A helical minibinder against a Bdellovibrionales glutathione peroxidase

A site built mostly from loops and rich in nonpolar side chains poses an awkward chemical problem: a binder has to cover the greasy groups without stranding the polar backbone between them. This was the surface presented by a glutathione peroxidase from Bdellovibrionales, and the binder was a 90-residue helical protein. All structures and outcomes were computed rather than measured, with each change judged by how a structure prediction model rated the interface.

Target sequence: MRIFTLIALILCTSFAWAKDTPSSFFDLSANSLSGKKINFSTYRGKVVLVVNTASQCGFTPQLKELEEMYKKYADRGFVVLGFPSNDFKQEKGTNDEVQTFAAKEFGVTFPLFDKAPVSGKDIQPVYQFLTTQKPGLIFKDVAWNFEKFLINRKGQAVERWSSITKPSSDSITKTVEKALNEPL

Starting binder: MSEEGKELEKKSMKEYADKGYASLLRLLELHKKSGGNPESPEIMEKAREIVQTIYQQWGAVEEDNMEEAYKKAEEVEKKLEELVELMKSQ

Modelled complex:
């Protein structure tokens, strides 16, 4: 009897954590490449471009365009967040190697997060939120590296682009401009 | 090959990738209209393989690796045929 009561309390505690499923991107968190927990409340009120990344992909040169976009719009409340993942077998390095490569080869200064799943059974909470708000046409989950999600100033995913849409495209840049011009 | 010829080849290969994606969407739609379940685990797994192969084809074009791009385009065609056979078996 006492053992079952203790199990019930543990299950209630676990359920309470699940009850806090975020309704806003800014209620999420993730670990940086250095292992520091980053609460996304620090990005509240910004327009956020979220990108799953890889270092050994045909689309990896998009990191340069992402950095250029970040620099162009940062003073207007824009940030790019990169989520490295080996889900598509093109991100083999350690966190330190990922950080060093992105900074040295592409000049990346926007935040990168701990390498974690962006699809499938073990999908990280950030990507569970993103793909629930903006499911893909065929699949809910991201299908490849360098998919992009735009988060408006209110913390809602308002647009998603596939790997083939370059950061410099009119589709992305005009949508970012529109979101930046919206009041908080 | 001339620079104009290389650019035309890349454009043609990208258009071929777009046709592969359009073919996948059409097959899923037709399967649904025929009373099939396009969201069955087997169909969705094959569809995922096709989409990922299409992205590999496109990425190879972006890298100027046309040999790999043609190899991936052939794989897309083969996987689309396999998808049709899966749909017939359901």
């Amino acid at each position: 009897m006492r053992i079952f009561t203790l199990i019930a309390l543990i299950l209630c505690t676990s359920f309470a954590w699940a009850k806090d499923t975020p309704s806003s991107f800014f209620d999420l968190s993730a670990n940086s490449l250095s292992g520091k927990k980053i609460n996304f409340s620090t990005y509240r009120g910004k327009v956020v471009l979220v990108v799953n990344t890889a270092s050994q992909c045909g689309f990896t040169p998009q990191l340069k365009e992402l950095e250029e976009m970040y620099k162009k719009y940062a003073d207007r409340g824009f940030v790019v967040l990169g989520f490295p993942s080996n889900d598509f077998k093109q991100e083999k390095g350690t966190n330190d190697e990922v950080q060093t490569f992105a900074a040295k080869e592409f000049g990346v200064t926007f935040p990168l997060f701990d390498k974690a799943p962006v699809s499938g059974k073990d999908i990280q909470p950030v990507y569970q939120f993103l793909t629930t708000q903006k499911p893909g046409l065929i699949f809910k989950d991201v299908a490849w590296n360098f998919e992009k999600f735009l988060i408006n100033r209110k913390g809602q995913a308002v647009e998603r682009w596939s790997s083939i849409t370059k950061p410099s495209s009119d589709s992305i840049t005009k949508t970012v401009e529109k979101a930046l011009n919206e009041p908080l | 090959m001339s620079e104009e010829g290389k650019e035309l080849e890349k454009k043609s290969m990208k258009e071929y990738a777009d046709k592969g994606y359009a073919s996948l969407l059409r097959l899923l739609e037709l399967h649904k209209k025929s009373g099939g379940n396009p969201e069955s685990p087997e169909i969705m797994e094959k569809a995922r393989e096709i989409v990922q192969t299409i992205y590999q084809q496109w990425g190879a074009v972006e890298e100027d690796n046309m040999e790999e791009a043609y190899k991936k385009a052939e794989e897309v065609e083969k996987k689309l045929e396999e998808l049709v056979e899966l749909m017939k078996s359901q």

Round 1 made L30E in the binder's first helix and E63M in its second. The starting design had no reliable placement on the target, so neither old residue had contacts to assign. With both changes, predicted binding went up sharply, and this variant became the incumbent. M63 lay against target G58, while E30 made no consistent contact. A flexible nonpolar chain may suit that exposed backbone better than a carboxylate, but the credit belonged to the pair.

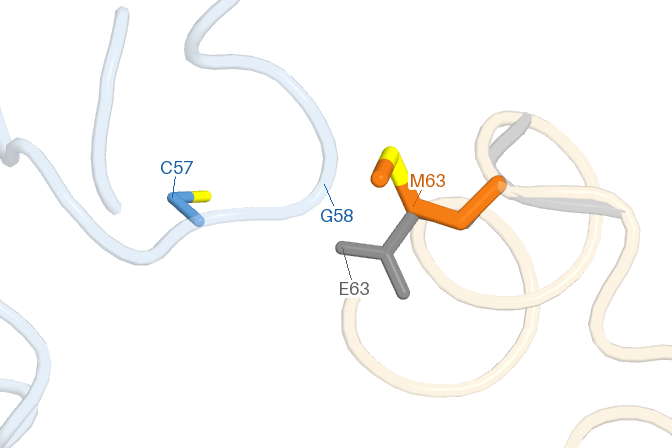
E63M near target C57 and G58, with the old side chain gray, the new one orange and target residues blue. In every panel, a dashed line is a polar contact in that particular model; only those that persist from model to model count as bonds in the text.

Round 2 tried A47F in the second helix, where alanine grazed target I138 and F139. Against the incumbent, the variant lost heavily on predicted affinity. The model could no longer place the binder with confidence, perhaps because the gap had no room for a ring.

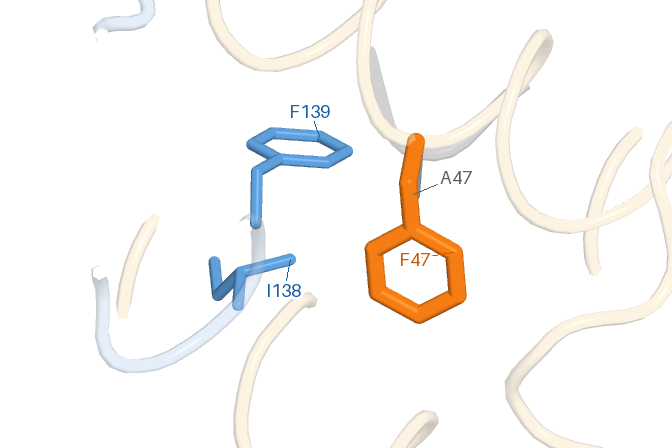
A47F with target I138 and F139.

Round 3 made L28I at a first-helix leucine that rested on target I138. The variant's modelled binding underperformed the incumbent's. I28 kept no regular contact, and binder M44 also came away from I138. Branching nearer the backbone probably spoiled the fit around that target side chain.

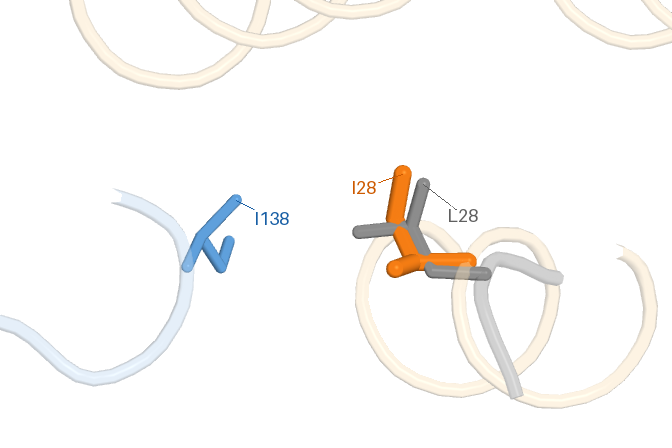
L28I with target I138.

Round 4 tested M44L in the second helix, where methionine covered target I138 and F139. Applied to the incumbent, it was predicted to disfavor binding. L44 only brushed I138, although binder Y55 picked up target A143. Methionine's longer, unbranched chain seemed better able to reach both residues.

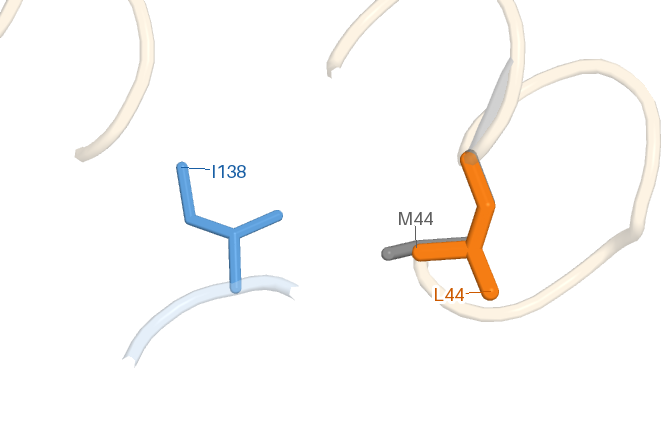
M44L with target I138, the old binder overlaid on the new pose.

Round 5 combined L24G and L25M in the first helix. Both leucines touched target I138, and L25 also met target L137. The computed binding call was a large loss. G24 made no lasting contact and M25 kept only I138, while binder A47 settled against target F139. Glycine removes nonpolar surface and tends to weaken helices, a plausible cause, though methionine may have contributed.

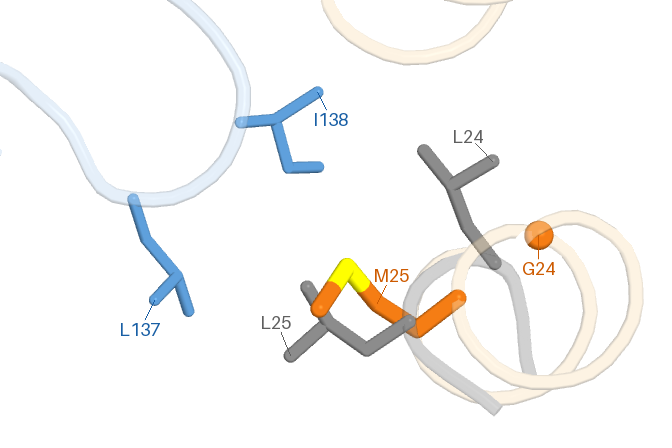
L24G and L25M with target L137 and I138.

Round 6 paired L25M with R48Y, replacing the leucine on target L137 and I138 and a second-helix arginine that lay along target F139. The variant was expected to be far less able to bind. No dependable pose emerged, so contacts could not show which change was responsible.

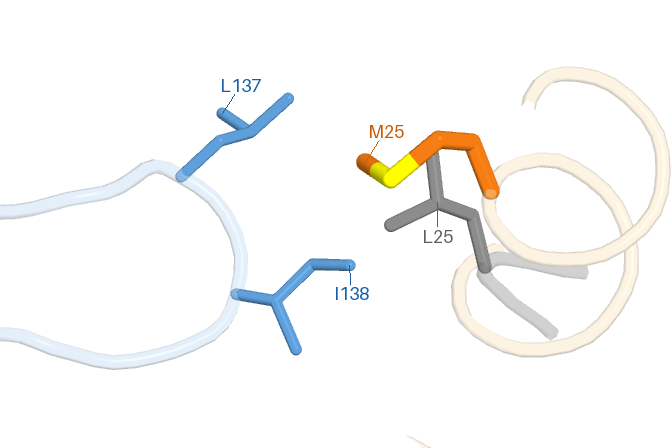
L25M with target L137 and I138.

Round 7 made Q56A in the binder's second helix, where glutamine leaned on target W144. With this change, predicted binding went down steeply, and the binder lost its defined placement. Glutamine can lay its methylenes and flat amide against an indole, and alanine was probably too short to substitute.

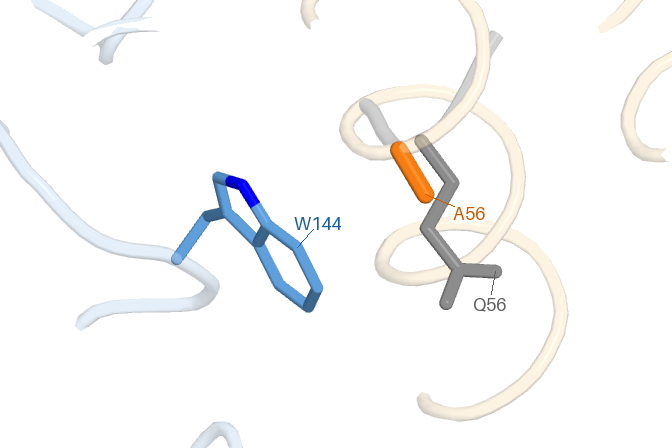
Binder Q56A with target W144.

Round 8 brought W58L and G59E into the same helix. The tryptophan contacted target F59 and I164, and the glycine skimmed target G58 and F59. Against the incumbent, the pair lost on predicted affinity. L58 retained only I164. E59 pressed against target C57, G58 and F59 and hydrogen-bonded to the G58 backbone, Q90 and W144, while binder Y55 traded target I164 for A143. The new bonds may not have repaid the lost aromatic packing or the cost of burying a charge.

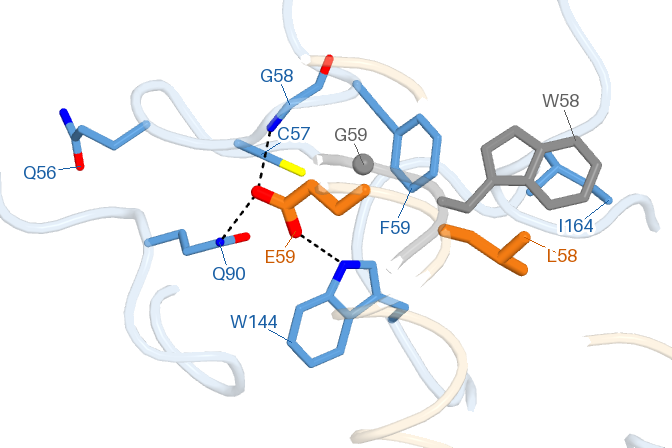
Binder W58L and G59E with target Q56, C57, G58, F59, Q90, W144 and I164.

Round 9 tried D18L at a first-helix aspartate with no persistent target contact. The variant's modelled binding outperformed the incumbent's, and it became the new incumbent, keeping L30E and E63M. L18 only grazed target I164, which explained little. Leucine may have offered a better neighbor for that nonpolar residue, or simply steadied the helix.

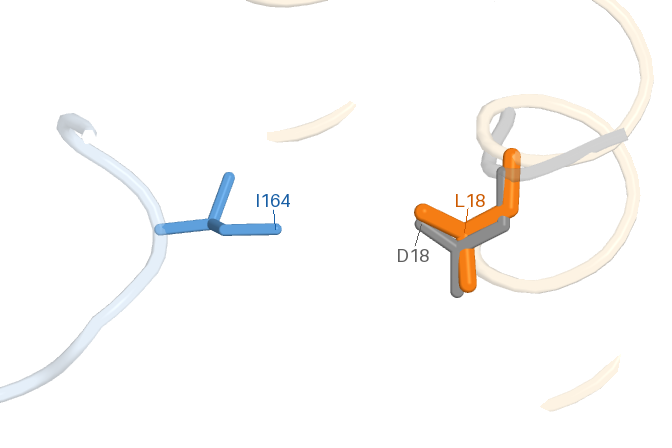
D18L with target I164.

Round 10 joined Y21V in the first helix to V51L in the second. The tyrosine sat on target I138 and the valine on target F139. Together, the changes were predicted to disfavor binding strongly. V21 fell out of contact, L51 met target F139 and A143, and binder L28 lost I138. The cluster around I138 appeared to loosen, whether from the missing ring or from the larger residue at 51.

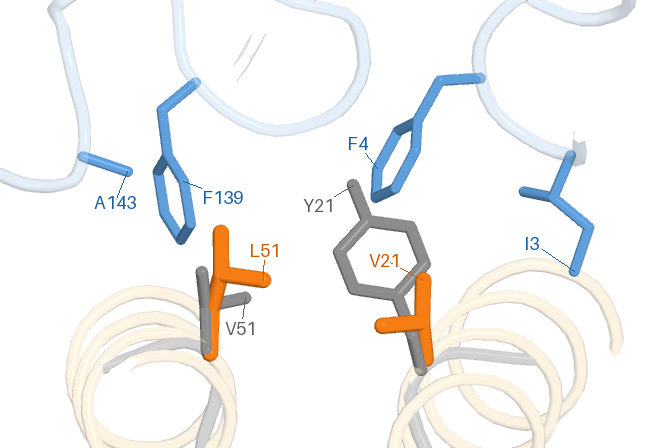
Y21V and V51L with target I3, F4, F139 and A143, the old binder overlaid on the new pose.

Round 11 tested L24I, at another leucine bordering target I138. The predicted binding call was essentially no change, and the incumbent stayed. I24 preserved the contact, suggesting that this position needed nonpolar bulk more than an exact shape.

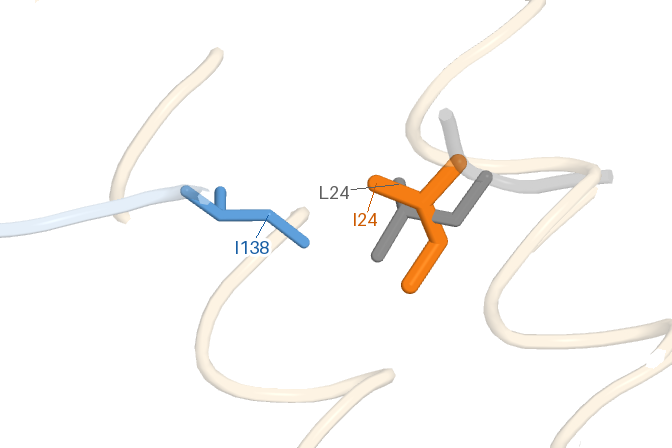
L24I with target I138.

Round 12 made R48L and S89K. The arginine flanked target F139, and the serine, in the third helix, had no regular target contact. The variant was expected to leave the binder much less able to bind. It adopted a different pose, with neither new residue steadily touching the target. Position 48 was the likelier cause, having been at the interface.

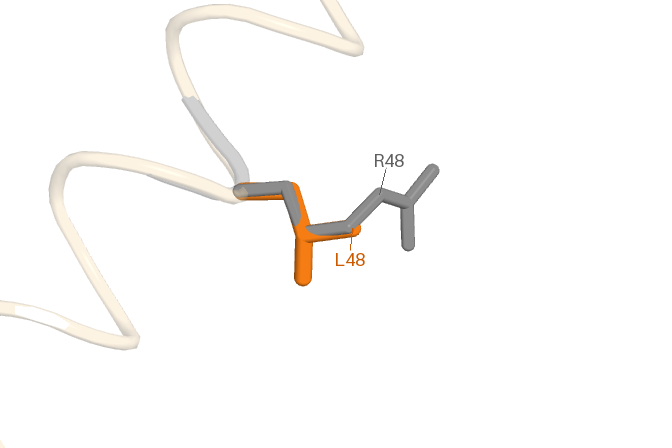
R48L, the old binder overlaid on the new pose, with no target residue near enough to draw.

Round 13 made E62D in the second helix, where glutamate rested on target F59 and formed a salt bridge with target K166. With the shorter acid, predicted binding went down sharply. D62 made only glancing contact with target G58, F59 and K166, though binder Y55 gained F59. The charge was unchanged, so reach was probably what mattered.

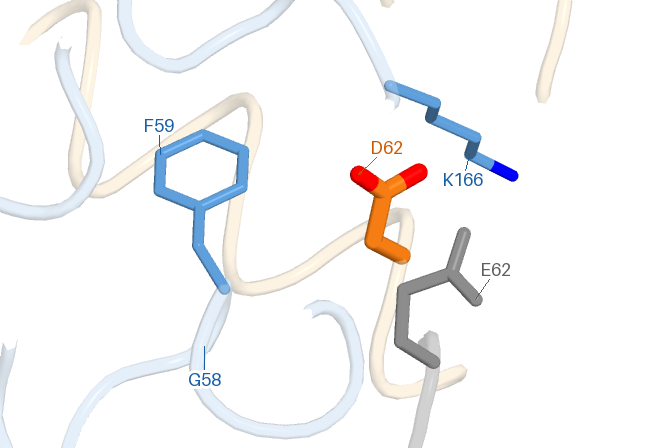
E62D with target G58, F59 and K166.

Round 14 tried Y55L at a second-helix tyrosine spanning target W144, S162, S163 and I164. The variant roughly tied the incumbent on predicted affinity and was not carried forward. L55 held only W144, which suggested that covering the tryptophan was this position's main contribution.

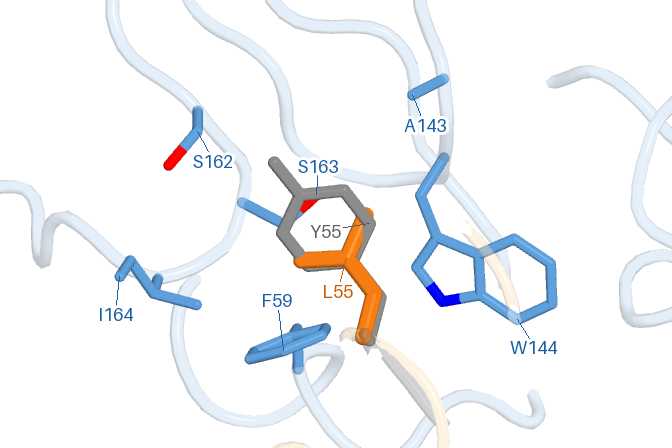
Y55L with target F59, A143, W144, S162, S163 and I164.

Round 15 tested R48L alone, again removing the arginine beside target F139. Its modelled binding fell far below the incumbent's. The pose shifted and L48 had no stable contact, so this change was enough to do the damage without S89K. Arginine's long chain and flat, charged tip may suit an aromatic face in a way that leucine, and possibly tyrosine, could not match.

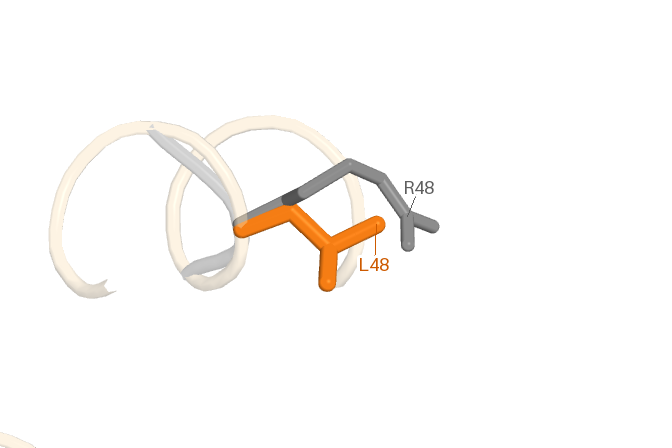
R48L alone, the old binder overlaid on the new pose, with no target residue within drawing range.

Round 16 combined R48L with Q52N. Besides the arginine on target F139, this replaced a glutamine that touched target F88 and W144 and hydrogen-bonded to the backbone of target A143. The pair was predicted to disfavor binding heavily. The binder sat differently, and neither L48 nor N52 stayed in contact. Since R48L alone had a similar effect, the cost of shortening Q52 remained unknown.

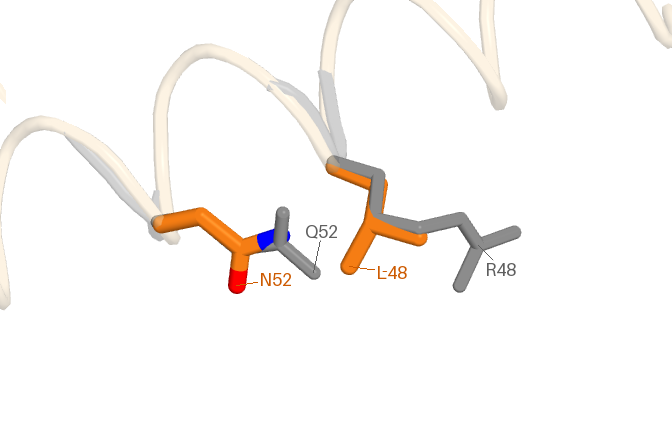
R48L and Q52N, the old binder overlaid on the new pose, with no target residue close enough to show.

Round 17 paired Y55H and G59E. The tyrosine covered target W144 and S162 through I164, and the glycine lightly touched target G58 and F59. The computed binding call was a large loss, and no convincing pose was found. Histidine may have been too polar where leucine was tolerated, or glutamate may have crowded the site; neither was tested alone.

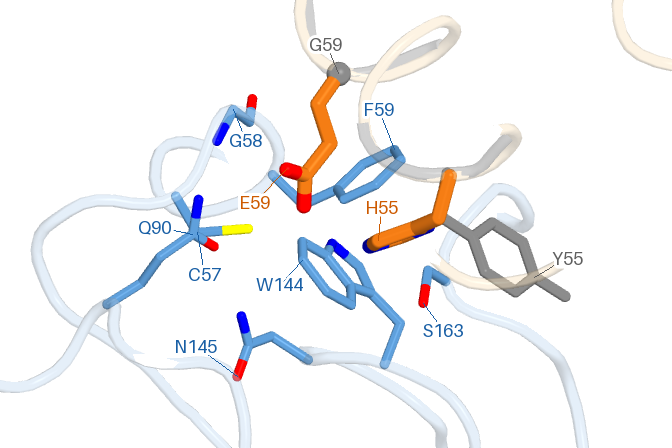
Binder Y55H and G59E with target C57, G58, F59, Q90, W144, N145 and S163, the variant overlaid on the earlier design's pose.

The best design overall was the round 9 incumbent, carrying D18L, L30E and E63M. Its interface was confidently modelled, and its predicted binding was far better than the start's.

Final binder: MSEEGKELEKKSMKEYALKGYASLLRLLEEHKKSGGNPESPEIMEKAREIVQTIYQQWGAVEMDNMEEAYKKAEEVEKKLEELVELMKSQ

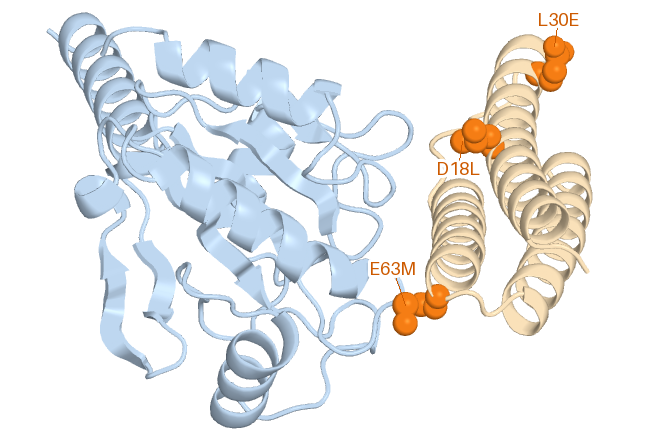
The final complex, with the target pale blue, the binder pale orange and side chains that differ from the start as orange spheres.

The predictions favored a close-fitting nonpolar cradle for target L137, I138 and F139, built from binder Y21, L24, L25, L28, M44 and V51, with arginine at 48 and a small residue at 47. Around target W144 they favored glutamine at 56 and tyrosine or leucine at 55, alongside binder Q52 and its backbone hydrogen bond. Near target F59, they favored a glutamate at 62 long enough to reach target K166, and the best design kept binder W58 and G59 and laid M63 over target G58 and P61. Leucine was preferred to aspartate at binder position 18, near target I164. The predictions argued against a ring at 47, isoleucine at 28 and shorter side chains at 44, 48, 56 or 62, and, less certainly because they were tested only in pairs, against L25M and G59E.